Substitutions in an antibody Fv modelled against an Intrasporangium CdiI protein

The target was a CdiI immunity protein domain-containing protein from Intrasporangium, and the sequence used may represent just one domain of it. The site spanned loop and helix: the target's Arg17 and Glu18, Tyr37 to Glu39, the stretch around Asn76 and Glu78, and the segment from Trp124 onward. These residues are numbered sequentially along the chain, as are those of VH and VL, with no antibody numbering scheme applied.

In the starting Fv, VH covered the first of these patches and the stretch around Asn76, while VL met Glu39 and much of the later segment. Each step was made on the current lead and compared with it. All structures and outcomes here were computed, and none was measured in the laboratory.

Target sequence: MEYVPVVDRPPGPRISREPLDQYPYLRGLSLDWLDRYDESALDEVDEFLRSHREGIDRESAGHDLSVYLCNWVVVNVEAAYWVLDQFGTCYVELGDVQLDPYRHVVQCIADRRPVARRFVLQAWKLEPPGLV

Starting Fv: VH: DVQLQESGPSLVKPSQTLSLTCSVTGDSISNRFWSWIRKFPGNRLEYMGYVNRKGITWYNPSLKSRISITRDTSKNQYYLDLNSVTTEDTATYYCANKSLEYWGQGTLVTVSA VL: DIVLTQSPATLSVTPGNSVSLSCRASQSIENRLHWYQQKSHESPRLLIKFANQLESGIPSRFSGSGSGTDFTLSINSVETEDFGMYFCQQSYDRPPTFGGGTKLEIK

The predicted pose of the binder on its target:
Amino acid sequence: MEYVPVVDRPPGPRISREPLDQYPYLRGLSLDWLDRYDESALDEVDEFLRSHREGIDRESAGHDLSVYLCNWVVVNVEAAYWVLDQFGTCYVELGDVQLDPYRHVVQCIADRRPVARRFVLQAWKLEPPGLV
Amino acid sequence: DVQLQESGPSLVKPSQTLSLTCSVTGDSISNRFWSWIRKFPGNRLEYMGYVNRKGITWYNPSLKSRISITRDTSKNQYYLDLNSVTTEDTATYYCANKSLEYWGQGTLVTVSA
Amino acid sequence: DIVLTQSPATLSVTPGNSVSLSCRASQSIENRLHWYQQKSHESPRLLIKFANQLESGIPSRFSGSGSGTDFTLSINSVETEDFGMYFCQQSYDRPPTFGGGTKLEIK
């Protein structure tokens, strides 16, 4: 799981402490946990990762699940927020780092390994002083 | 400036539910995570739980499902319910934000027959 | 649960002298250790966050140090308003937990 330093960014990005509902691929799979952000939903994510699912588009599932995990962090880690930059890129900031779980999540889909609780434990430990 | 104020009964009988209110001014409760802490006789502090911006809660396992934290965003208040109390629940109760930077004044609740 | 052990339980000091208060964690908590002061009939007040970051409005005679398991709050030249209880608190893992406190008293 990769966390990258925040670099200089253009003035005036938009921020949001609300989840982004951008899971078009996963919504097509009729997963009932996509609108839950409690801790039980993390078990559902890890069960999804362990299950044998034929025909899963790993890139689309990886993207959407990465957005879901970032949303979970924004909802449950007080210092975390979405940043929408001027180029249309969305990412979550937490202290001096950006959350970028995509490559790790795609690998965990390929390996059918759980990722969700480890990812959120790291986010909780990264929570900085201040706005909380 | 954010300010918090606890209110509720100072005396509760064993087996009943302890119910407290935290009134918040200076910010919307929708913008932060909010918590309850208690201090027992003898200066032992316990973090009881918190509620996030979406109303999702986390509770200290020591309270064994006896605890409920709820909010009313229209009144800018959040609440503690602790059911099935015993004399061991006698403490000063504080509301605070989740990371404990802003605290209420505290209210002593005595559980006695 | 992560246990925080504060020592000494009581520390008597003459104003003008310097003191150090200890907090030891039962496992590494990195820098996720915070210090609070509580005077009689008051709510706790945050002094130091993340082991060594002085909270805005707190006098510079307060400082914090340490990481991992061993942490220290130092007060240089104690003043009469500094007497009271001092608690450490960890935010490394849930539940957040507190030390048992150190009472700082005159003499």

1. VL Arg32Gln/Tyr92Asp underperformed the starting design in silico by a wide margin. VL Arg32, in CDR-L1, had hydrogen-bonded to the backbone of the target's Lys125 and Glu127 and rested against Leu126, while VL Tyr92, in CDR-L3, lay against Lys125. The variant could not be placed reliably. Glutamine is shorter than arginine and aspartate offers no aromatic face, so the pair may have loosened the hold on this segment from both sides.

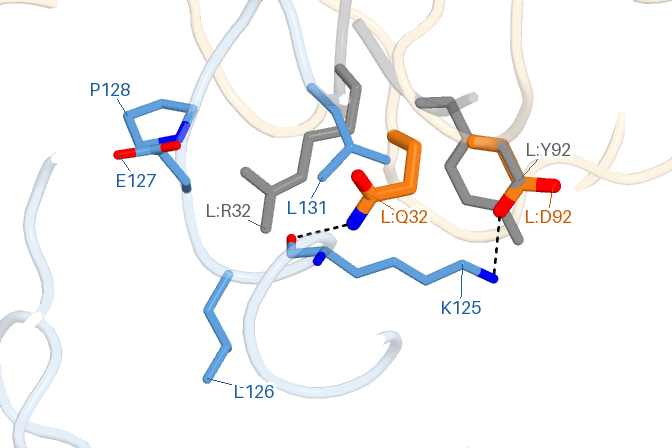
VL Arg32Gln/Tyr92Asp near target Lys125, Leu126 and Glu127, with old side chains in gray, new ones in orange and target residues in blue. Only one of the repeated predictions is pictured each time, with dashes for its possible hydrogen bonds; the text follows the consensus of the predictions, so the two can differ.

2. With VH Arg53Lys/Asn97Val, predicted affinity fell steeply. VH Arg53, in CDR-H2, had contacted the target's Arg17, despite their like charges, and Glu78, whose backbone it hydrogen-bonded. VH Asn97, in CDR-H3, had no persistent contact. No dependable pose emerged. Lysine keeps the charge but lacks the flat, multiply donating guanidinium group, which may have mattered, although valine could equally have disturbed CDR-H3.

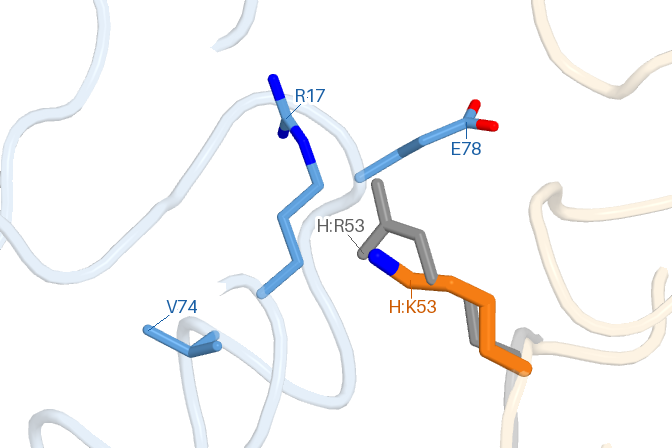
VH Arg53Lys beside target Arg17, Val74 and Glu78.

3. VH Ser99Asn/VL Phe50Ala outperformed the starting design in silico and became the current lead. VH Ser99, in CDR-H3, had made no regular contact, whereas asparagine just reached the target's Glu78 and Gly130. In CDR-L2, VL Phe50 had covered the target's Pro128 and Pro129, and alanine retained only Pro129. The large ring was evidently dispensable in this combination, but such small contact changes did not explain the gain.

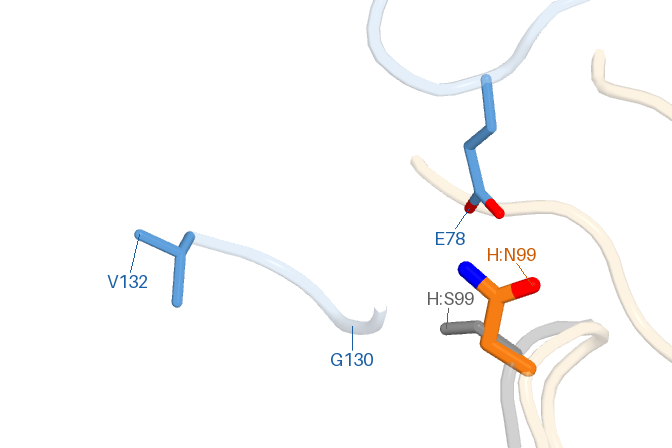
VH Ser99Asn with target Glu78, Gly130 and Val132.

4. VH Phe33Tyr/VL Tyr92Leu brought a large fall in predicted affinity. VH Phe33, in CDR-H1, had sat against the target's Asn76, Val77 and Glu78, with its own backbone hydrogen-bonded to Glu78. VL Tyr92 both touched and hydrogen-bonded to the target's Lys125 in the current lead. The variant's position on the target was uncertain. Leucine cannot form that side-chain hydrogen bond, and an added hydroxyl at VH 33 may have been hard to accommodate.

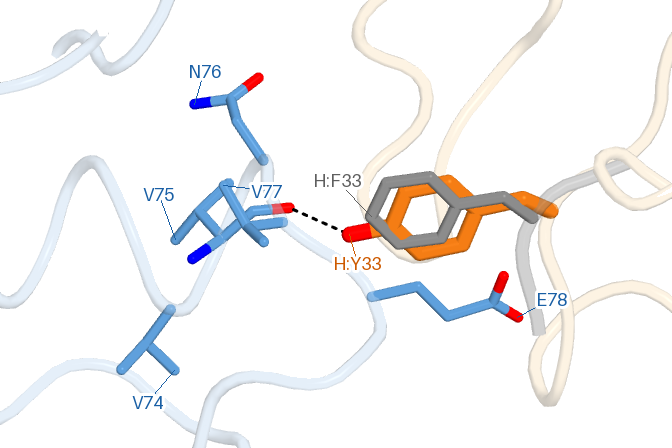
VH Phe33Tyr against the target stretch from Val74 to Glu78.

5. VH Tyr50Pro/VL Tyr92Gly underperformed in silico. VH Tyr50, in CDR-H2, had only grazed the target's Trp124, and proline lost that contact. Glycine gave up both of VL Tyr92's interactions with the target's Lys125. Elsewhere, VL Lys49 left the target's Pro129, and a new hydrogen bond from VH Asn99 to the target's Leu131 backbone did not compensate. Removing the VL 92 side chain altogether cost less here than the pairs in steps 1 and 4, suggesting that the partner substitutions contributed to those larger losses.

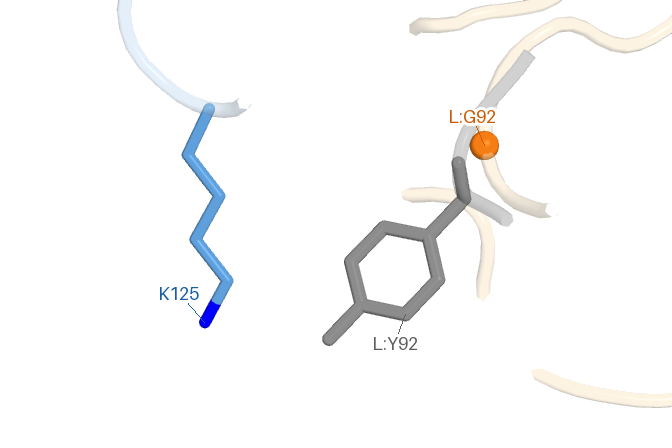
VL Tyr92Gly next to target Lys125.

6. For VH Glu101Gly/VL Lys49Arg, predicted affinity rose, and this variant became the current lead. VL Lys49, a framework residue, had leaned on the target's Pro129. Arginine instead met Gly130 and hydrogen-bonded to its backbone, a natural partner for a long hydrogen-bond donor. VH Glu101, in CDR-H3, had brushed the target's Gly130 and Leu131, while glycine lightly met Val132. VH Arg32 also gained a hydrogen bond to the Val132 backbone. Removing an acid near the end of an acidic target segment may have helped, though neither substitution was tested alone.

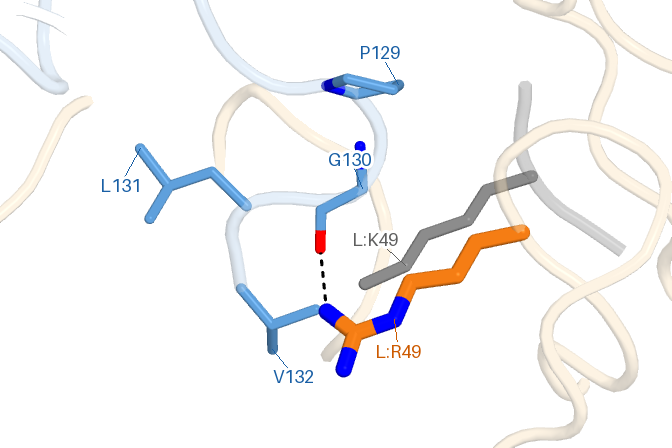
VL Lys49Arg alongside target Pro129, Gly130, Leu131 and Val132.

7. Predicted affinity dropped sharply with VH Phe33Trp/Tyr102Pro. Besides replacing the ring that lay against the target's Asn76 to Glu78, this step removed VH Tyr102, which in the current lead supported the target's Val132 from CDR-H3. No reliable complex was obtained. Tryptophan may have been too bulky, and proline both removes an aromatic surface and constrains the backbone, so either could have been responsible.

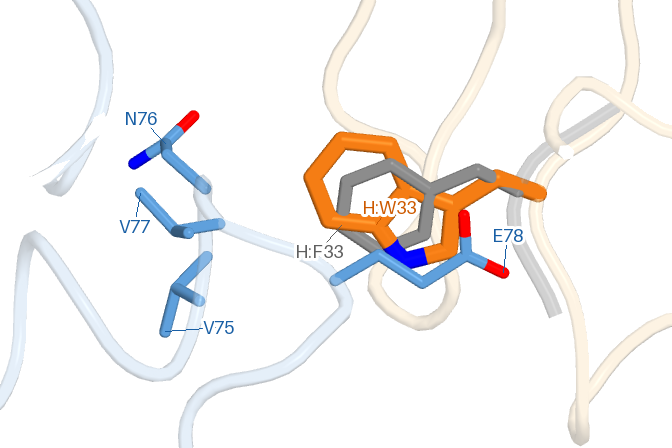
VH Phe33Trp with target Val75, Asn76, Val77 and Glu78.

8. VH Trp58Phe/VL His34Trp outperformed the current lead in silico and replaced it. VL His34, in CDR-L1, had contacted only the target's Pro129. Tryptophan hydrogen-bonded to the Pro129 backbone and extended across Gly130, Leu131 and Val132. An indole offers a donor and a broad nonpolar face, which plausibly suited this largely hydrophobic tail. VH 58, in CDR-H2, merely lost a marginal contact with the target's Glu39. Meanwhile VH Lys98 gained contact and a salt bridge with the target's Glu78, and VH Asn99 settled against Val132, although VH Arg32 lost its hydrogen bond there. The contacts pointed to VL Trp34 as the likelier contributor, without isolating it.

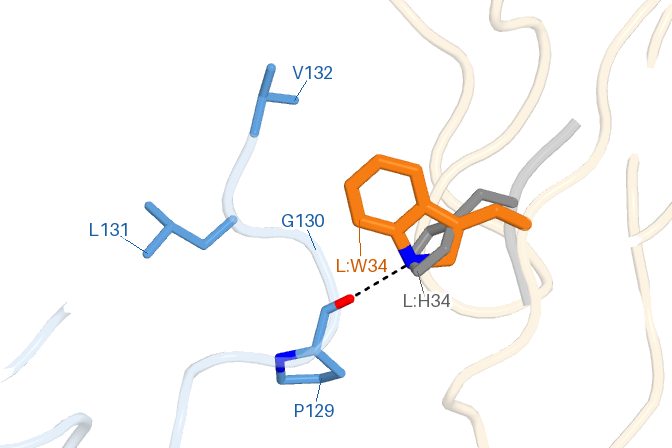
VL His34Trp beside the target segment from Pro129 to Val132.

9. VH Arg32Lys/Phe33Pro underperformed heavily in silico. VH Arg32, in CDR-H1, had been at the fringe of the target's Glu78 and Val132, and lysine made firmer contact with Val132. Proline at VH 33 touched Glu78 and Val132 but abandoned Asn76 and Val77. It also lost the backbone hydrogen bond to Glu78, consistent with its lack of an amide hydrogen. The damage spread: VH Asn52 lost its bond to the target's Asn76, VH Lys98 lost its close fit against Glu78, and VH Arg53 traded the Glu78 backbone for those of Arg17 and Val74. Phenylalanine probably helped to organize this whole network.

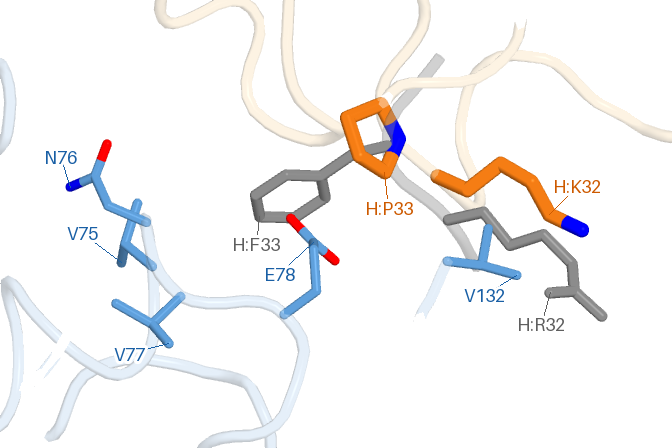
VH Arg32Lys/Phe33Pro near target Val75 to Glu78 and Val132.

10. After VH Arg32His/VL Ser91Met, predicted affinity fell a long way. Histidine kept only a faint contact with the target's Glu78, and neither serine nor methionine at VL 91, in CDR-L3, engaged the target consistently. The losses lay elsewhere: the salt bridge from VH Lys98 to the target's Glu78, and the hydrogen bonds from VH Asn99 and VL Trp34 to the target's Leu131 and Pro129 backbones. VL Trp34 now simply rested against Pro129. The substitutions seem to have acted indirectly, perhaps by displacing neighbouring side chains.

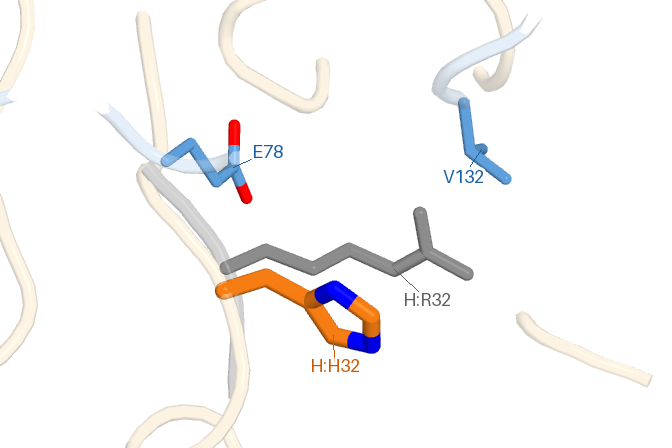
VH Arg32His with target Glu78 and Val132.

11. VH Lys54His/Asn99Trp markedly underperformed the current lead in silico. In CDR-H2, histidine kept VH Lys54's contact with the target's Val75 but reduced its salt bridge with Glu18 to a hydrogen bond. Tryptophan at VH 99 hydrogen-bonded to the target's Glu78 and touched Glu127, Pro129 and Leu131, giving up asparagine's Leu131 backbone bond and Val132 contact. VH Lys98 disengaged from Glu78 and VL Asn31 from Pro129. The added surface, even with VH Arg32 bonded to Val132 again and VL Trp34 closer to Pro129, apparently could not make up for the lost charge pairs.

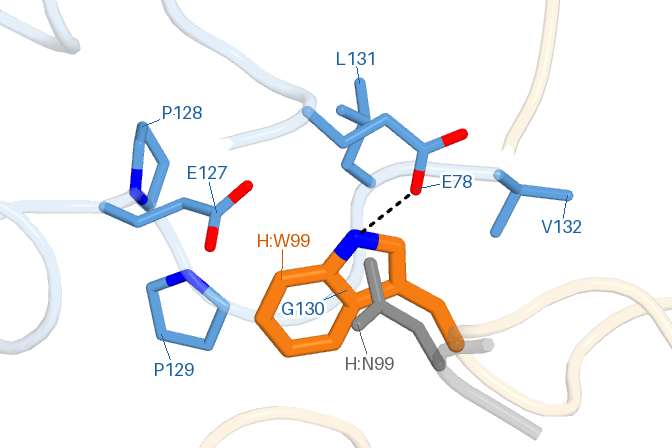
VH Asn99Trp with target Glu78 and the segment from Glu127 to Val132.

12. A large decline in predicted affinity followed VH Asn52His/Ile56Gln, both in CDR-H2. VH Asn52 had hydrogen-bonded to the target's Asn76 and Val75 backbone, and VH Ile56 had nestled against the target's Tyr37 and Asp38. The variant had no well-defined binding mode. Histidine may not have reproduced the compact amide's geometry, while glutamine put a flexible polar group where a branched hydrocarbon had been.

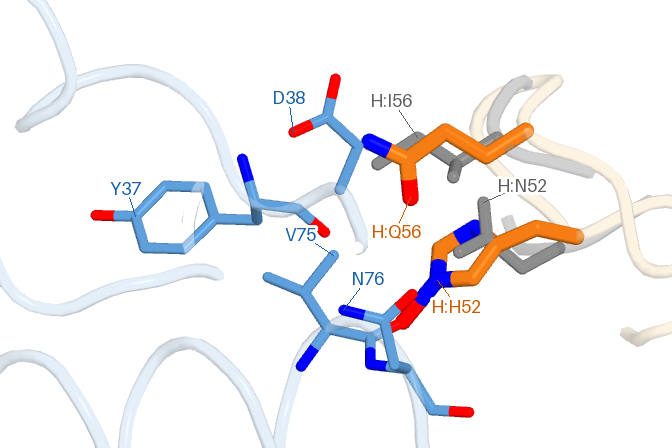
VH Asn52His/Ile56Gln near target Tyr37, Asp38, Val75 and Asn76.

13. VH Asn99Glu/VL Arg94Trp fell far below the current lead in predicted affinity. VL Arg94, in CDR-L3, had formed a salt bridge with the target's Glu39 and lain along Trp124, and VH Asn99 had held Leu131 and Val132. The variant could not be positioned with confidence. Both substitutions made the Fv more negative opposite an acidic site, and glutamate near the target's Glu78 may have been repelled.

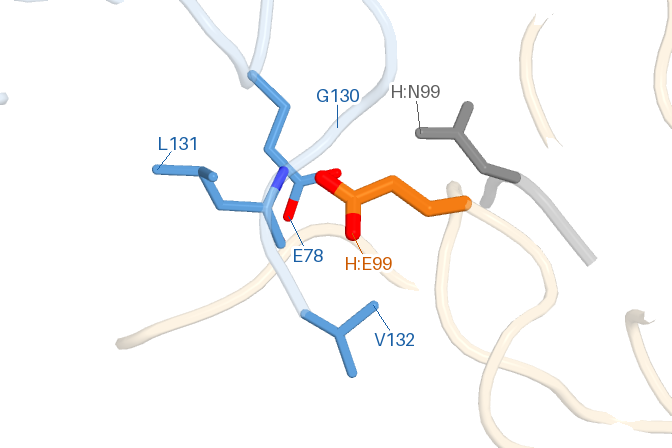
VH Asn99Glu beside target Glu78, Gly130, Leu131 and Val132.

14. With VL Arg32Ala/Arg94Pro, the design underperformed severely in silico. VL Arg32 had still been bonded to the backbone of the target's Lys125 and Glu127, and now also touched Pro129. Alanine has neither that reach nor a side-chain donor, and proline cannot replace VL Arg94's salt bridge with the target's Glu39. The absence of a credible pose was consistent with losing both anchors, though their shares could not be separated.

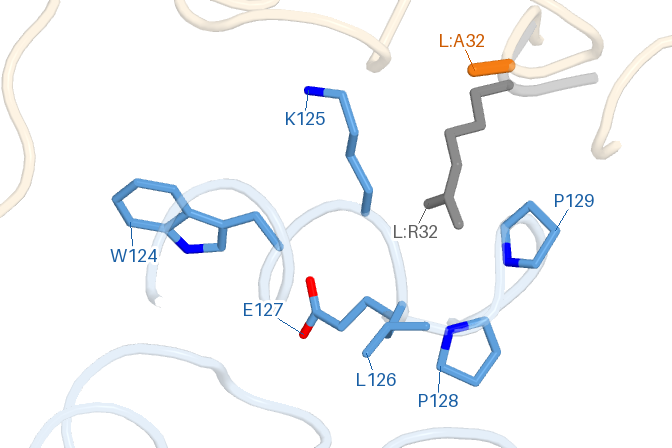
VL Arg32Ala, with the variant laid onto the earlier design's pose, beside target Trp124 to Pro129.

15. VH Asn52Gly/VL Arg32Tyr lowered predicted affinity greatly. Tyrosine preserved VL Arg32's backbone hydrogen bonds to the target's Lys125 and Glu127, along with the Pro129 contact, whereas glycine lost VH Asn52's bonds to Val75 and Asn76. VH Arg32 and VH Arg53 found new backbone partners, but VH Asn99 and VL Trp34 lost theirs, and VL Trp34 also left the target's Gly130. The missing asparagine was the more obvious suspect, although tyrosine might have shifted the tail.

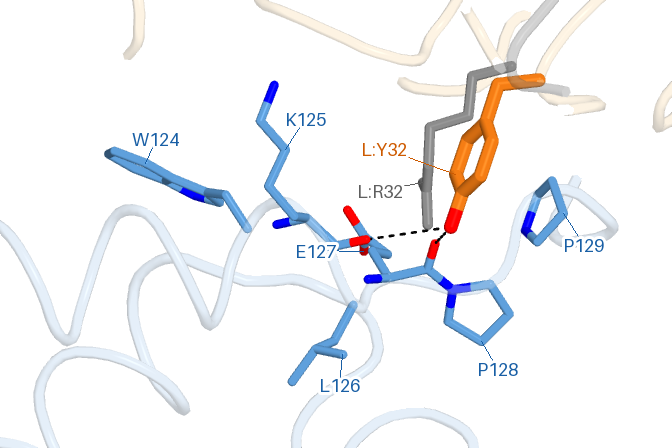
VL Arg32Tyr along the target segment from Trp124 to Pro129.

16. For VH Tyr50Phe/Asn97Ile, predicted affinity was far lower. VH Tyr50 and VH Asn97 had only skimmed the target's Trp124 and Val132, respectively, yet the variant had no trustworthy pose. Those contacts did not explain so large a loss. As in step 2, a branched hydrophobic residue had replaced VH Asn97, hinting that the asparagine supported the shape of CDR-H3.

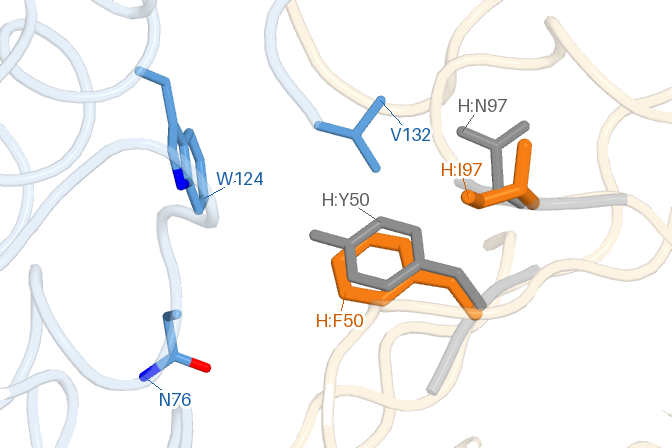
VH Tyr50Phe/Asn97Ile with target Asn76, Trp124 and Val132.

17. VH Phe33Tyr/Tyr50Asn also underperformed by a wide margin in silico. It altered the ring against the target's Asn76 to Glu78 and removed the one near Trp124, and the complex could not be modelled reliably. Tyrosine at VH 33 had now accompanied a large loss with different partners, whereas proline at VH 50 had accompanied a smaller one. That cast suspicion on the hydroxyl at VH 33 without proving it responsible.

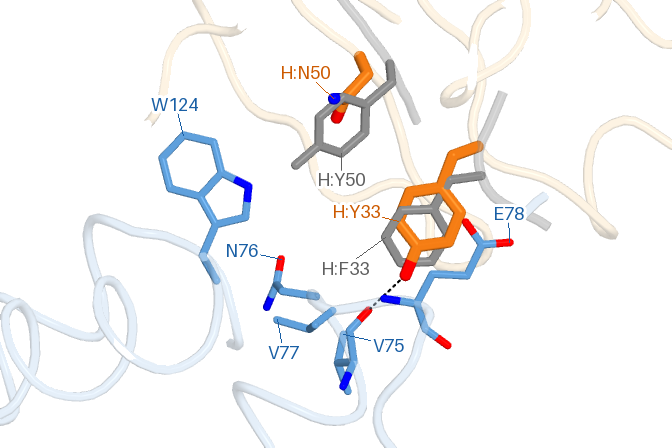
VH Phe33Tyr/Tyr50Asn near target Val75 to Glu78 and Trp124.

The best design overall was the lead from step 8, carrying VH Trp58Phe/Ser99Asn/Glu101Gly and VL His34Trp/Lys49Arg/Phe50Ala. It far outperformed the starting Fv in silico, with a confidently predicted interface.

Final Fv: VH: DVQLQESGPSLVKPSQTLSLTCSVTGDSISNRFWSWIRKFPGNRLEYMGYVNRKGITFYNPSLKSRISITRDTSKNQYYLDLNSVTTEDTATYYCANKNLGYWGQGTLVTVSA VL: DIVLTQSPATLSVTPGNSVSLSCRASQSIENRLWWYQQKSHESPRLLIRAANQLESGIPSRFSGSGSGTDFTLSINSVETEDFGMYFCQQSYDRPPTFGGGTKLEIK

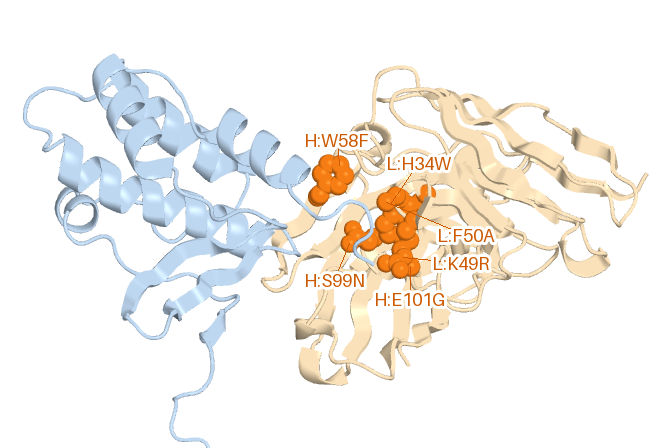
The whole final complex, with the target in pale blue, the Fv in pale orange and side chains that differ from the start as orange spheres.

The predictions favored keeping the original core: phenylalanine at VH 33 against the target's Asn76 to Glu78, a small amide at VH 52 for Val75 and Asn76, arginine at VH 53 for the Glu78 backbone, and a branched hydrophobic residue at VH 56 beside Tyr37. They favored positive charges facing the target's acids, with VH Lys54 at Glu18, VH Lys98 at Glu78 and Glu127, and VL Arg94 at Glu39. VL Arg32 supplied a long donor for the target's backbone at Lys125 and Glu127, and VL Tyr92 an aromatic face against Lys125.

The predicted gains gathered around the target's tail, Pro129 to Val132, where backbone hydrogen bonds combined with nonpolar contact. VL Trp34, VL Arg49 and VH Asn99 provided both, with VH Tyr102 against Val132 and small residues at VL 50 and VH 101. The predictions argued against resizing VH 33, putting bulk or an acid at VH 99, removing salt bridges, and treating lightly contacting positions such as VH 32, 50 and 97 as free to change. Because substitutions came in pairs, these preferences remain inferences about any single residue.